Interviewer: The target is a galectin from Actinomycetes, possibly a single domain, and the binder covers a patch of its strands and loops rich in histidines and charged side chains.

The target sequence: MNEYFYFEVGQYERHLVEYHYDRMWGRVRITVDHHPVVQSSLLLSFAMTKRFEFTVGHQERHHVIIDKTRKVLLAGFRPSTYNVYVDGRFAFAHEAV

The starting antibody Fv: VH: DVHLQESGPGLVKPSQSLSLTCYVTGYSITSFLPLTWIRQFPGNKLEWMGYIYYNGITFYNPSLKNRISITRDTSKNQFFLKLNSVTAEDTASYYCAAQPLVNTPQGWYWGQGTTLTVSS VL: QIVLTQSPAIMSASPGEKVTLTCSASSTVNSYFLYWYQQKPGSSPKLWIYSASNLASGVPARFSGSGSGTSYSLTISSLEAEDGASYFCHQSSRVPDTFGGGTKLEIK

Co-folded model of the target and the binder:
């Protein structure tokens, strides 16, 4: 089971952010314009919320935070909730299915 | 630990090109961080010269756009500055630097700098 | 291009005094990408404050940073002799990156 969502960042310089999570293997991959900026394994993670941070943009820069919240402490195969922040402001939430 | 070090000729004659090398250790230049050149003039003014990004894309200070080239050699883990048609106004200390993907207390990584003089 | 203005260019103060250095931007800067550097003669600039208000490693607690938008400051709560240096602000929120002209802080 994979979790996937995407969004754009930037007002004058637009970039595509894609989030991938492989629930089977606990692998996170985040790309900006198809280039990986985060690759992480959560297979042995016990945290209720995992935070991913990165910079987006070449000439117009933005700070992006994606918070992944688990339904339970050891929720490797269960859908997650996501809160996305851009430049410290809440942008949207995504409920995985 | 990330370490950057500049190397260059020290002296260049007017109208020639200057070429500098940045040697990077403790970090792969194909990773996520943009790499940059910054110079500091006599009188301490700092000027950002340009970036080269992990995907090879470059952006230059408009004041230098027609004269500057930043390139890299990923097999040597080095990146380079070329500045054409130099004048005395290009006399400065030149630094290579790397920007972190996220800000940390260790921050931006700067080389030690190398002084370049343009003189007849 | 975002112009950063630091005033005054030279400031003198005595140990124990509170010192505030300012950095004004010609347009809004994303404070996450606002940096301060300390530079002593013969050395490269050293990161001092990042994201407008966070201290870099090894920076004494007497230093603080604040500001948002177009107005930023670096404050030394009680000046020490070792704080004599040039201080530069730097924005990296929009290319071209720009630096302030610096403030040279001289210890009496």
């Amino acid at each position: 089971m994979n979790e996937y969502f995407y969004f754009e960042v930037g007002q004058y310089e637009r970039h595509l952010v894609e989030y991938h999570y492989d629930r089977m293997w606990g692998r996170v991959r985040i790309t900006v314009d198809h280039h990986p900026v985060v690759q992480s394994s959560l297979l042995l993670s016990f945290a209720m919320t995992k935070r991913f941070e990165f910079t987006v943009g070449h000439q117009e820069r933005h700070h992006v935070i994606i918070d992944k919240t688990r339904k339970v402490l050891l929720a490797g195969f269960r859908p997650s909730t996501y809160n996305v922040y851009v430049d410290g402001r809440f942008a949207f939430a995504h409920e995985a299915v | 630990d990330v370490h950057l070090q500049e190397s260059g000729p020290g002296l260049v004659k007017p109208s020639q090109s200057l070429s500098l090398t940045c040697y990077v250790t403790g970090y792969s230049i194909t990773s996520f961080l943009p790499l940059t050149w910054i110079r500091q003039f006599p009188g301490n003014k700092l000027e950002w010269m340009g970036y080269i990004y992990y995907n090879g894309i470059t952006f230059y200070n408009p004041s230098l756009k027609n004269r500057i080239s930043i390139t890299r050699d990923t097999s040597k883990n080095q990146f380079f500055l070329k500045l054409n048609s130099v004048t005395a106004e290009d006399t400065a200390s030149y630094y290579c630097a790397a920007q972190p993907l996220v800000n940390t207390p260790q921050g931006w990584y700067w080389g030690q700098g190398t002084t370049l003089t343009v003189s007849s | 291009q975002i112009v950063l203005t630091q005033s005054p260019a030279i400031m003198s103060a005595s140990p124990g005094e509170k010192v505030t250095l300012t950095c004004s931007a010609s347009s809004t800067v994303n404070s996450y990408f606002l940096y301060w550097y300390q530079q002593k003669p013969g050395s490269s600039p050293k990161l001092w404050i990042y994201s407008a208000s966070n201290l870099a490693s090894g920076v004494p607690a007497r230093f603080s940073g604040s500001g948002s938008g177009t107005s930023y400051s670096l404050t030394i709560s009680s000046l020490e002799a070792e704080d004599g240096a040039s201080y530069f602000c730097h924005q990296s929120s929009r290319v071209p990156d720009t630096f302030g002209g610096g403030t040279k802080l001289e210890i009496k």

How do we read the results?

Designer: Structures, and any rise, fall or lack of change in binding, are computed rather than measured. Numbering runs sequentially along each chain. Binder residues carry VH or VL; the others are the target's.

Interviewer: Say we engineer VL Tyr32Gly into the binder. Predicted gain, loss, or no real change?

Designer: A large predicted loss. The tyrosine in CDR-L1 rests against His63. Glycine has no side chain to offer, and no reliable pose emerges, suggesting that the ring matters.

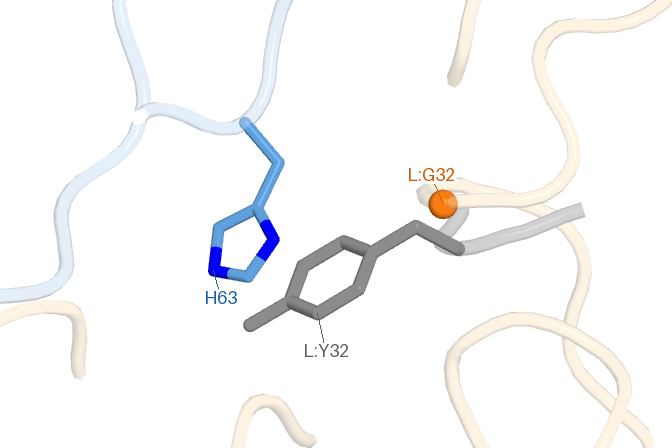
VL Tyr32Gly beside His63, with the old side chain gray, the new orange and target residues blue. Dashes in these pictures mark polar contacts in a single prediction; the text goes by what most predictions agree on, which may be fewer bonds.

Interviewer: Are VH Phe32Ile, Tyr53Lys and Phe59Tyr together expected to enhance or reduce affinity?

Designer: Expected to reduce it greatly. Originally VH Phe32 covers Pro36 and Val37, VH Tyr53 hydrogen-bonds to Arg61 and the His58 backbone, and VH Phe59 lies against His58 and Gln59. The candidate's placement is uncertain, and blame cannot be divided.

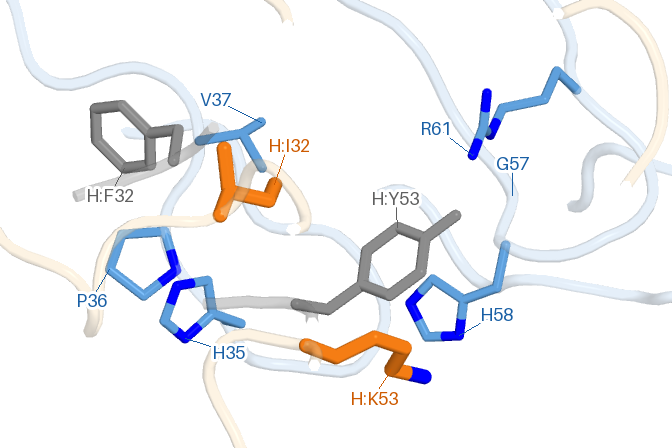
VH Tyr53Lys and Phe32Ile, overlaid on the earlier pose, near Pro36, Val37, His58 and Arg61.

Interviewer: If VH Tyr53Thr with VL Tyr32Ser and Val95Asn were the only differences from the running best, would predicted binding hold?

Designer: No, it would fall sharply. The rings against His58 and His63 go, along with the valine against Gln59. Small polar substitutes may cover too little surface, though no dependable pose shows this.

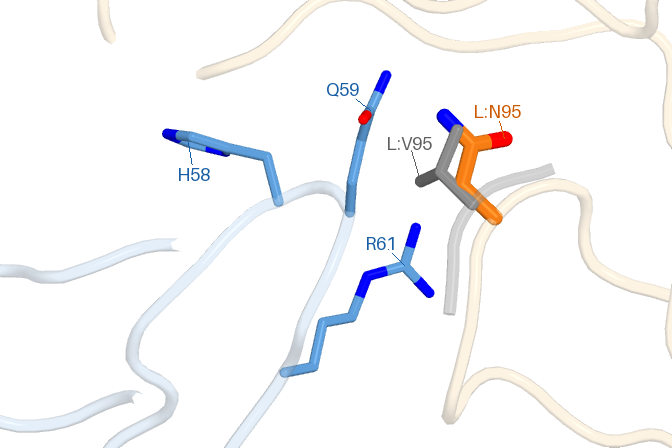
VL Val95Asn near His58, Gln59 and Arg61.

Interviewer: Up, down, or flat: what is predicted for VH Phe59Val with VL Ser92Glu and Val95Asn?

Designer: Far down. This alters the packing around Gln59 and the CDR-L3 serine that hydrogen-bonds to Arg61. Glutamate might seem to suit arginine, but the combination never settles into a convincing pose.

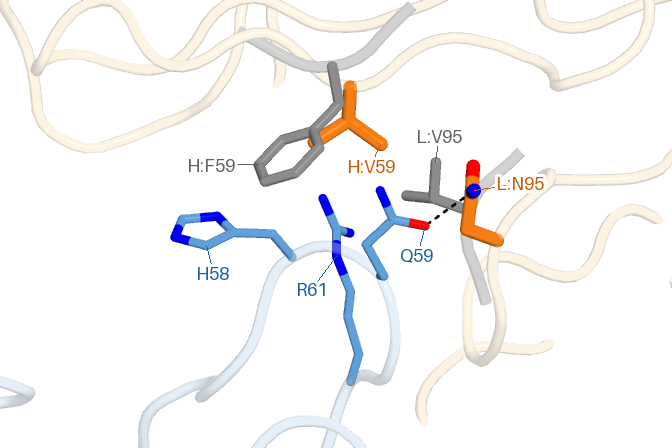
VL Val95Asn and VH Phe59Val near His58, Gln59 and Arg61.

Interviewer: Say we introduce VH Phe59Tyr alone. Gain, loss, or no real change?

Designer: A predicted gain. This CDR-H2 ring still lies against His58 and Gln59, and now hydrogen-bonds to His58, plausibly the benefit of its added hydroxyl. VL Arg94 also meets Glu60. This becomes the running best.

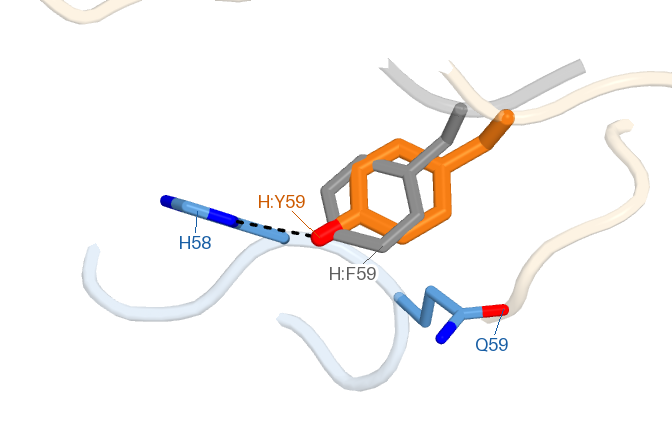
VH Phe59Tyr beside His58 and Gln59.

Interviewer: Is VL Ser92Thr expected to be affinity-enhancing or affinity-reducing?

Designer: Expected to be neither. The side-chain hydrogen bond to Arg61 disappears while the backbone one survives, so the serine hydroxyl seems dispensable. The running best keeps serine.

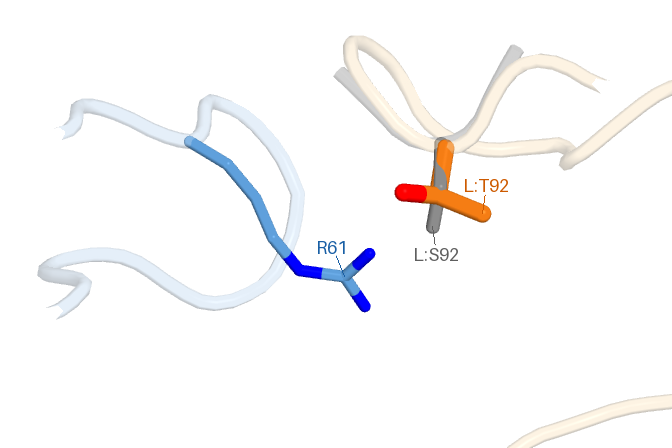
VL Ser92Thr beside Arg61.

Interviewer: With only VH Tyr54Val and VL Ser92Phe and Ser93Gln changed, would modelled binding stay the same?

Designer: No, it would drop steeply, with no trustworthy pose. The tyrosine covers His35, and both serines hold Arg61 through their backbones. Losing the ring or crowding that loop could each be responsible.

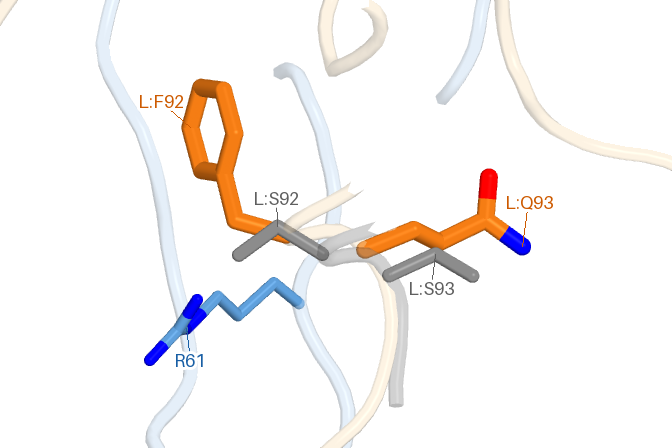
VL Ser93Gln and Ser92Phe beside Arg61.

Interviewer: Up, down, or flat for VH Pro34Glu and Tyr53His with VL Asn30Arg?

Designer: Flat, by prediction. Where proline only grazes Arg61, glutamate forms a salt bridge. VL Arg30 trades asparagine's hydrogen bond to Asp87 for one to the Arg61 backbone. However, VH Tyr51, VH His53 and the VL Ser92 side chain lose hydrogen bonds to Arg61. Gains and losses may cancel, and nothing carries forward.

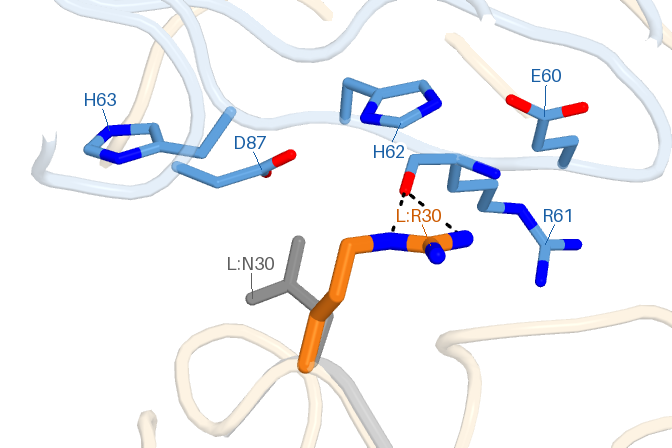
VL Asn30Arg near Arg61, His62 and Asp87.

Interviewer: Say we engineer in VH Pro34Asp, Tyr53Phe and Asn103Gly. Gain, loss, or no real change?

Designer: A large predicted gain. VH Asp34, in CDR-H1, forms a salt bridge with Arg61. VH Phe53 gives up its hydrogen bond to that arginine but stays against His58. In CDR-H3, where asparagine has no steady contact, glycine pairs backbone to backbone with Glu53, perhaps helped by its flexibility. VH Tyr54 and Asn55 engage His58 as VH Tyr59 lets go. The replacements share the credit and all enter the running best.

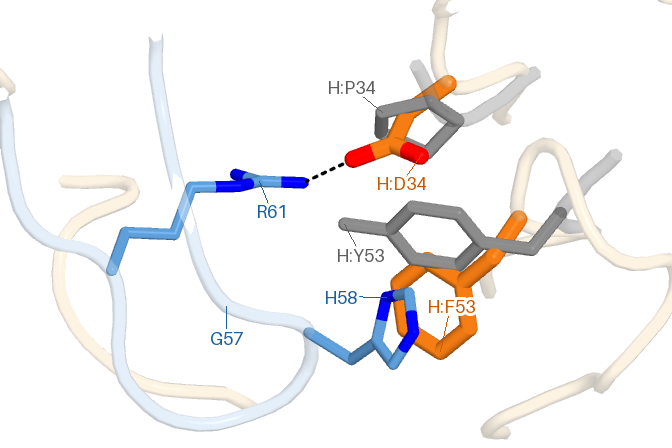
VH Tyr53Phe and Pro34Asp near His58 and Arg61.

Interviewer: Are VH Asp34Gln with VL Phe33Asp and Arg94Val expected to enhance or reduce affinity?

Designer: Expected to reduce it heavily, leaving the pose unresolved. They remove the charge pairing with Arg61, a ring spanning Thr55, Arg61, His62 and His63, and the arginine now resting on Tyr12.

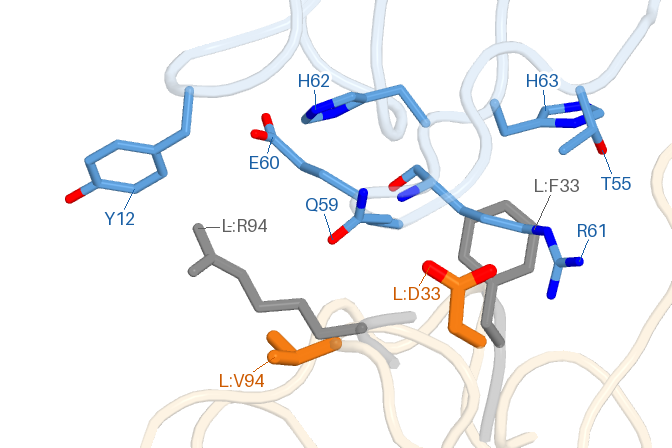
VL Phe33Asp and Arg94Val, overlaid on the earlier pose, near Tyr12, Thr55, Arg61 and His63.

Interviewer: If VH Gly103His were the only difference, would predicted binding remain the same?

Designer: No, it would decrease greatly. Histidine keeps the backbone bond to Glu53 and adds packing on Glu53 and His63. Yet VH Phe32 leaves Val37, and VH Tyr54 and Asn55 leave His58. Accommodating the bulk may shift the other loops.

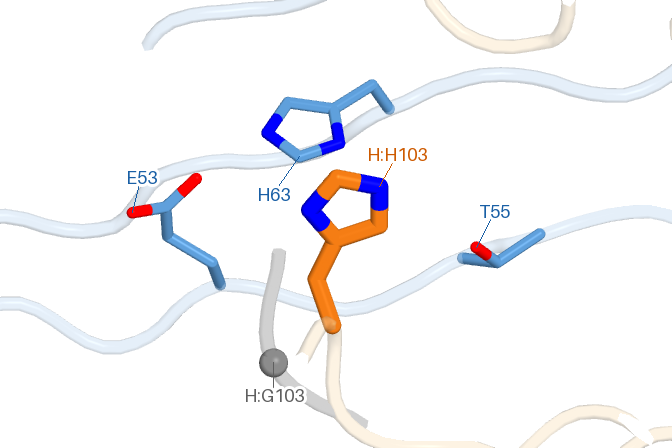
VH Gly103His near Glu53, Thr55 and His63.

Interviewer: Up, down, or flat: how does VL Ser92Gly affect computed binding?

Designer: Flat. Like serine and threonine, glycine keeps the backbone bond to Arg61, which appears to be this position's real contribution. Serine stays.

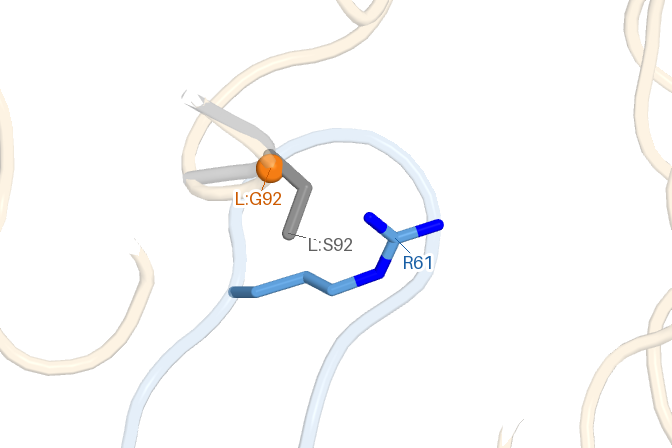
VL Ser92Gly beside Arg61.

Interviewer: Say we combine VH Tyr54Ile and Gly103Asp with VL Arg94Leu. Gain, loss, or no real change?

Designer: A large predicted loss. Isoleucine gives up His35 and His58, and leucine leaves Tyr12. Aspartate loses the backbone bond to Glu53, possibly through charge repulsion, and VH Leu101 loses its own to Thr55. No single cause is isolated.

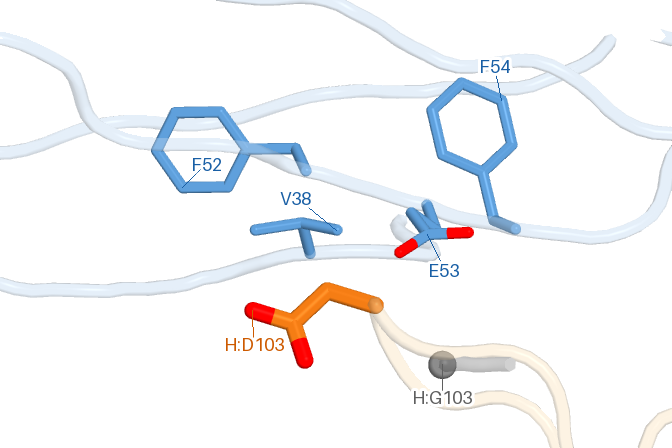
VH Gly103Asp near Val38, Glu53 and Phe54.

Interviewer: Are VH Gly103Ile and Pro105Val with VL Tyr32Asn expected to enhance or reduce affinity?

Designer: Expected to reduce it markedly. Isoleucine merely brushes Glu53, and valine loses proline's contact with His63. Asparagine still reaches His63, but misses Asp87 and Gly88, which tyrosine covers in the running best.

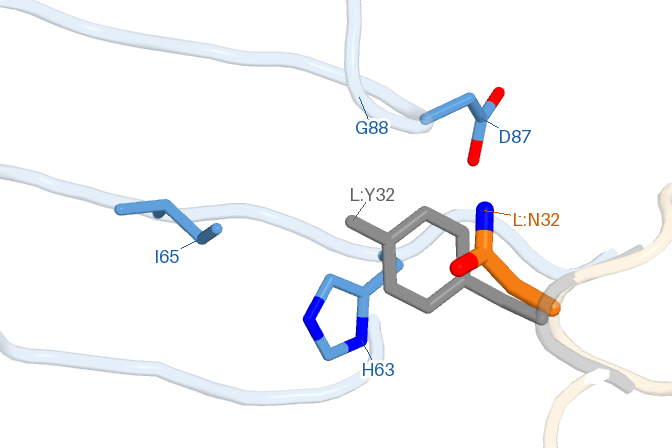
VL Tyr32Asn near His63, Asp87 and Gly88.

Interviewer: With VH Thr30Pro and Val102Ile plus VL Phe33Gln, would predicted binding stay level?

Designer: No, it would decrease. VH Thr30 has little contact to lose, and isoleucine keeps valine's place on Val37. Glutamine retains Arg61 but drops Thr55, His62 and His63, making the missing ring a likely, though unisolated, cause.

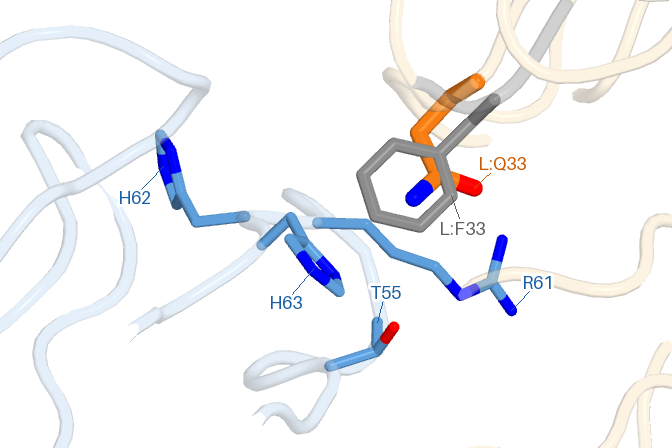
VL Phe33Gln near Thr55, Arg61, His62 and His63.

Interviewer: Up, down, or flat for VH Phe32Leu?

Designer: Predicted flat. Leucine sits against Val37 as phenylalanine does, so this nonpolar contact apparently needs no ring. The running best is unchanged.

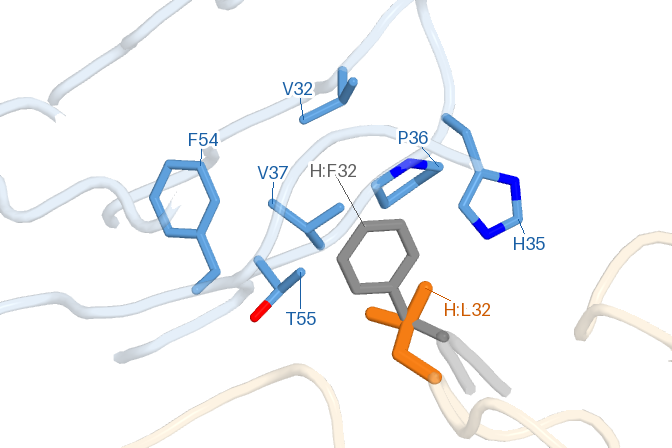
VH Phe32Leu near His35, Pro36 and Val37.

Interviewer: Say we introduce VL Tyr32Lys. Gain, loss, or no real change?

Designer: A large predicted loss. Lysine reaches His63 and Asp87, but forms no salt bridge and misses Gly88. That modest difference hardly explains the size; a flexible chain may substitute poorly for a broad ring.

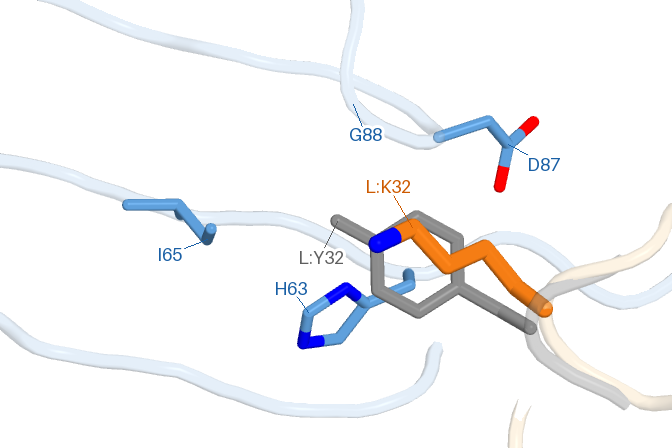
VL Tyr32Lys near His63, Asp87 and Gly88.

Interviewer: Are VH Phe32Thr, Phe53Ser and Gly103Ile expected to enhance or reduce affinity?

Designer: Expected to reduce it. Threonine keeps Val37, and isoleucine retains the Glu53 backbone bond this time. But serine scarcely reaches His58, and VH Asn55, Val102 and Pro105 lose their contacts. VH Tyr51 and Tyr59 move onto His58, apparently without compensating.

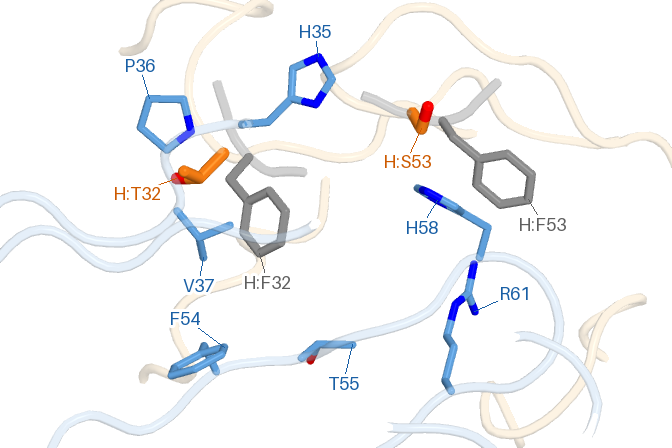
VH Phe32Thr and Phe53Ser near Val37, His58 and Arg61.

Interviewer: Which design comes out best overall?

Designer: The one carrying VH Pro34Asp, Tyr53Phe, Phe59Tyr and Asn103Gly, with VL unchanged. It has a confidently modelled interface and far better predicted binding than the start.

Its sequence: VH: DVHLQESGPGLVKPSQSLSLTCYVTGYSITSFLDLTWIRQFPGNKLEWMGYIFYNGITYYNPSLKNRISITRDTSKNQFFLKLNSVTAEDTASYYCAAQPLVGTPQGWYWGQGTTLTVSS VL: QIVLTQSPAIMSASPGEKVTLTCSASSTVNSYFLYWYQQKPGSSPKLWIYSASNLASGVPARFSGSGSGTSYSLTISSLEAEDGASYFCHQSSRVPDTFGGGTKLEIK

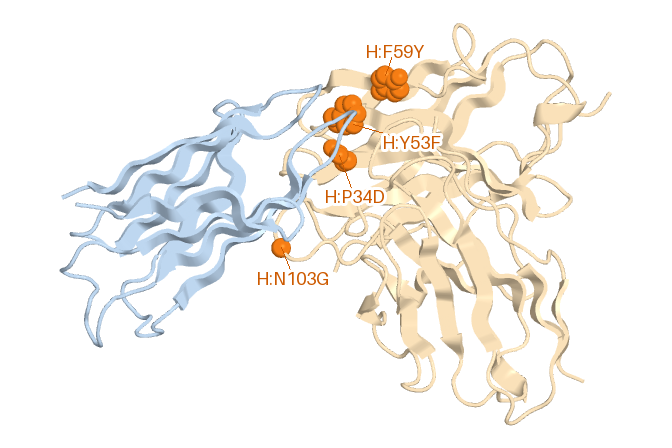
The final complex, with the target pale blue, the binder pale orange and changed side chains as orange spheres.

Interviewer: What does this target want from a binder?

Designer: The predictions favor surrounding Arg61 with VH Asp34, VH Tyr51 and the backbones of VL Ser92 and Ser93, although the acid's benefit is never isolated. They favor aromatic rings against the histidines: VH Phe53 and Tyr54 by His58 and His35, and VL Tyr32 and Phe33 by His63. Tyrosine is preferred at VH 59, beside Gln59, and glycine at VH 103, where CDR-H3 pairs with the strand carrying Glu53 and Thr55.

There is latitude for leucine at VH 32 and for small residues at VL 92. The predictions disfavor bulk at VH 103 and trading the histidine-facing rings for small or charged side chains, most clearly at VL 32.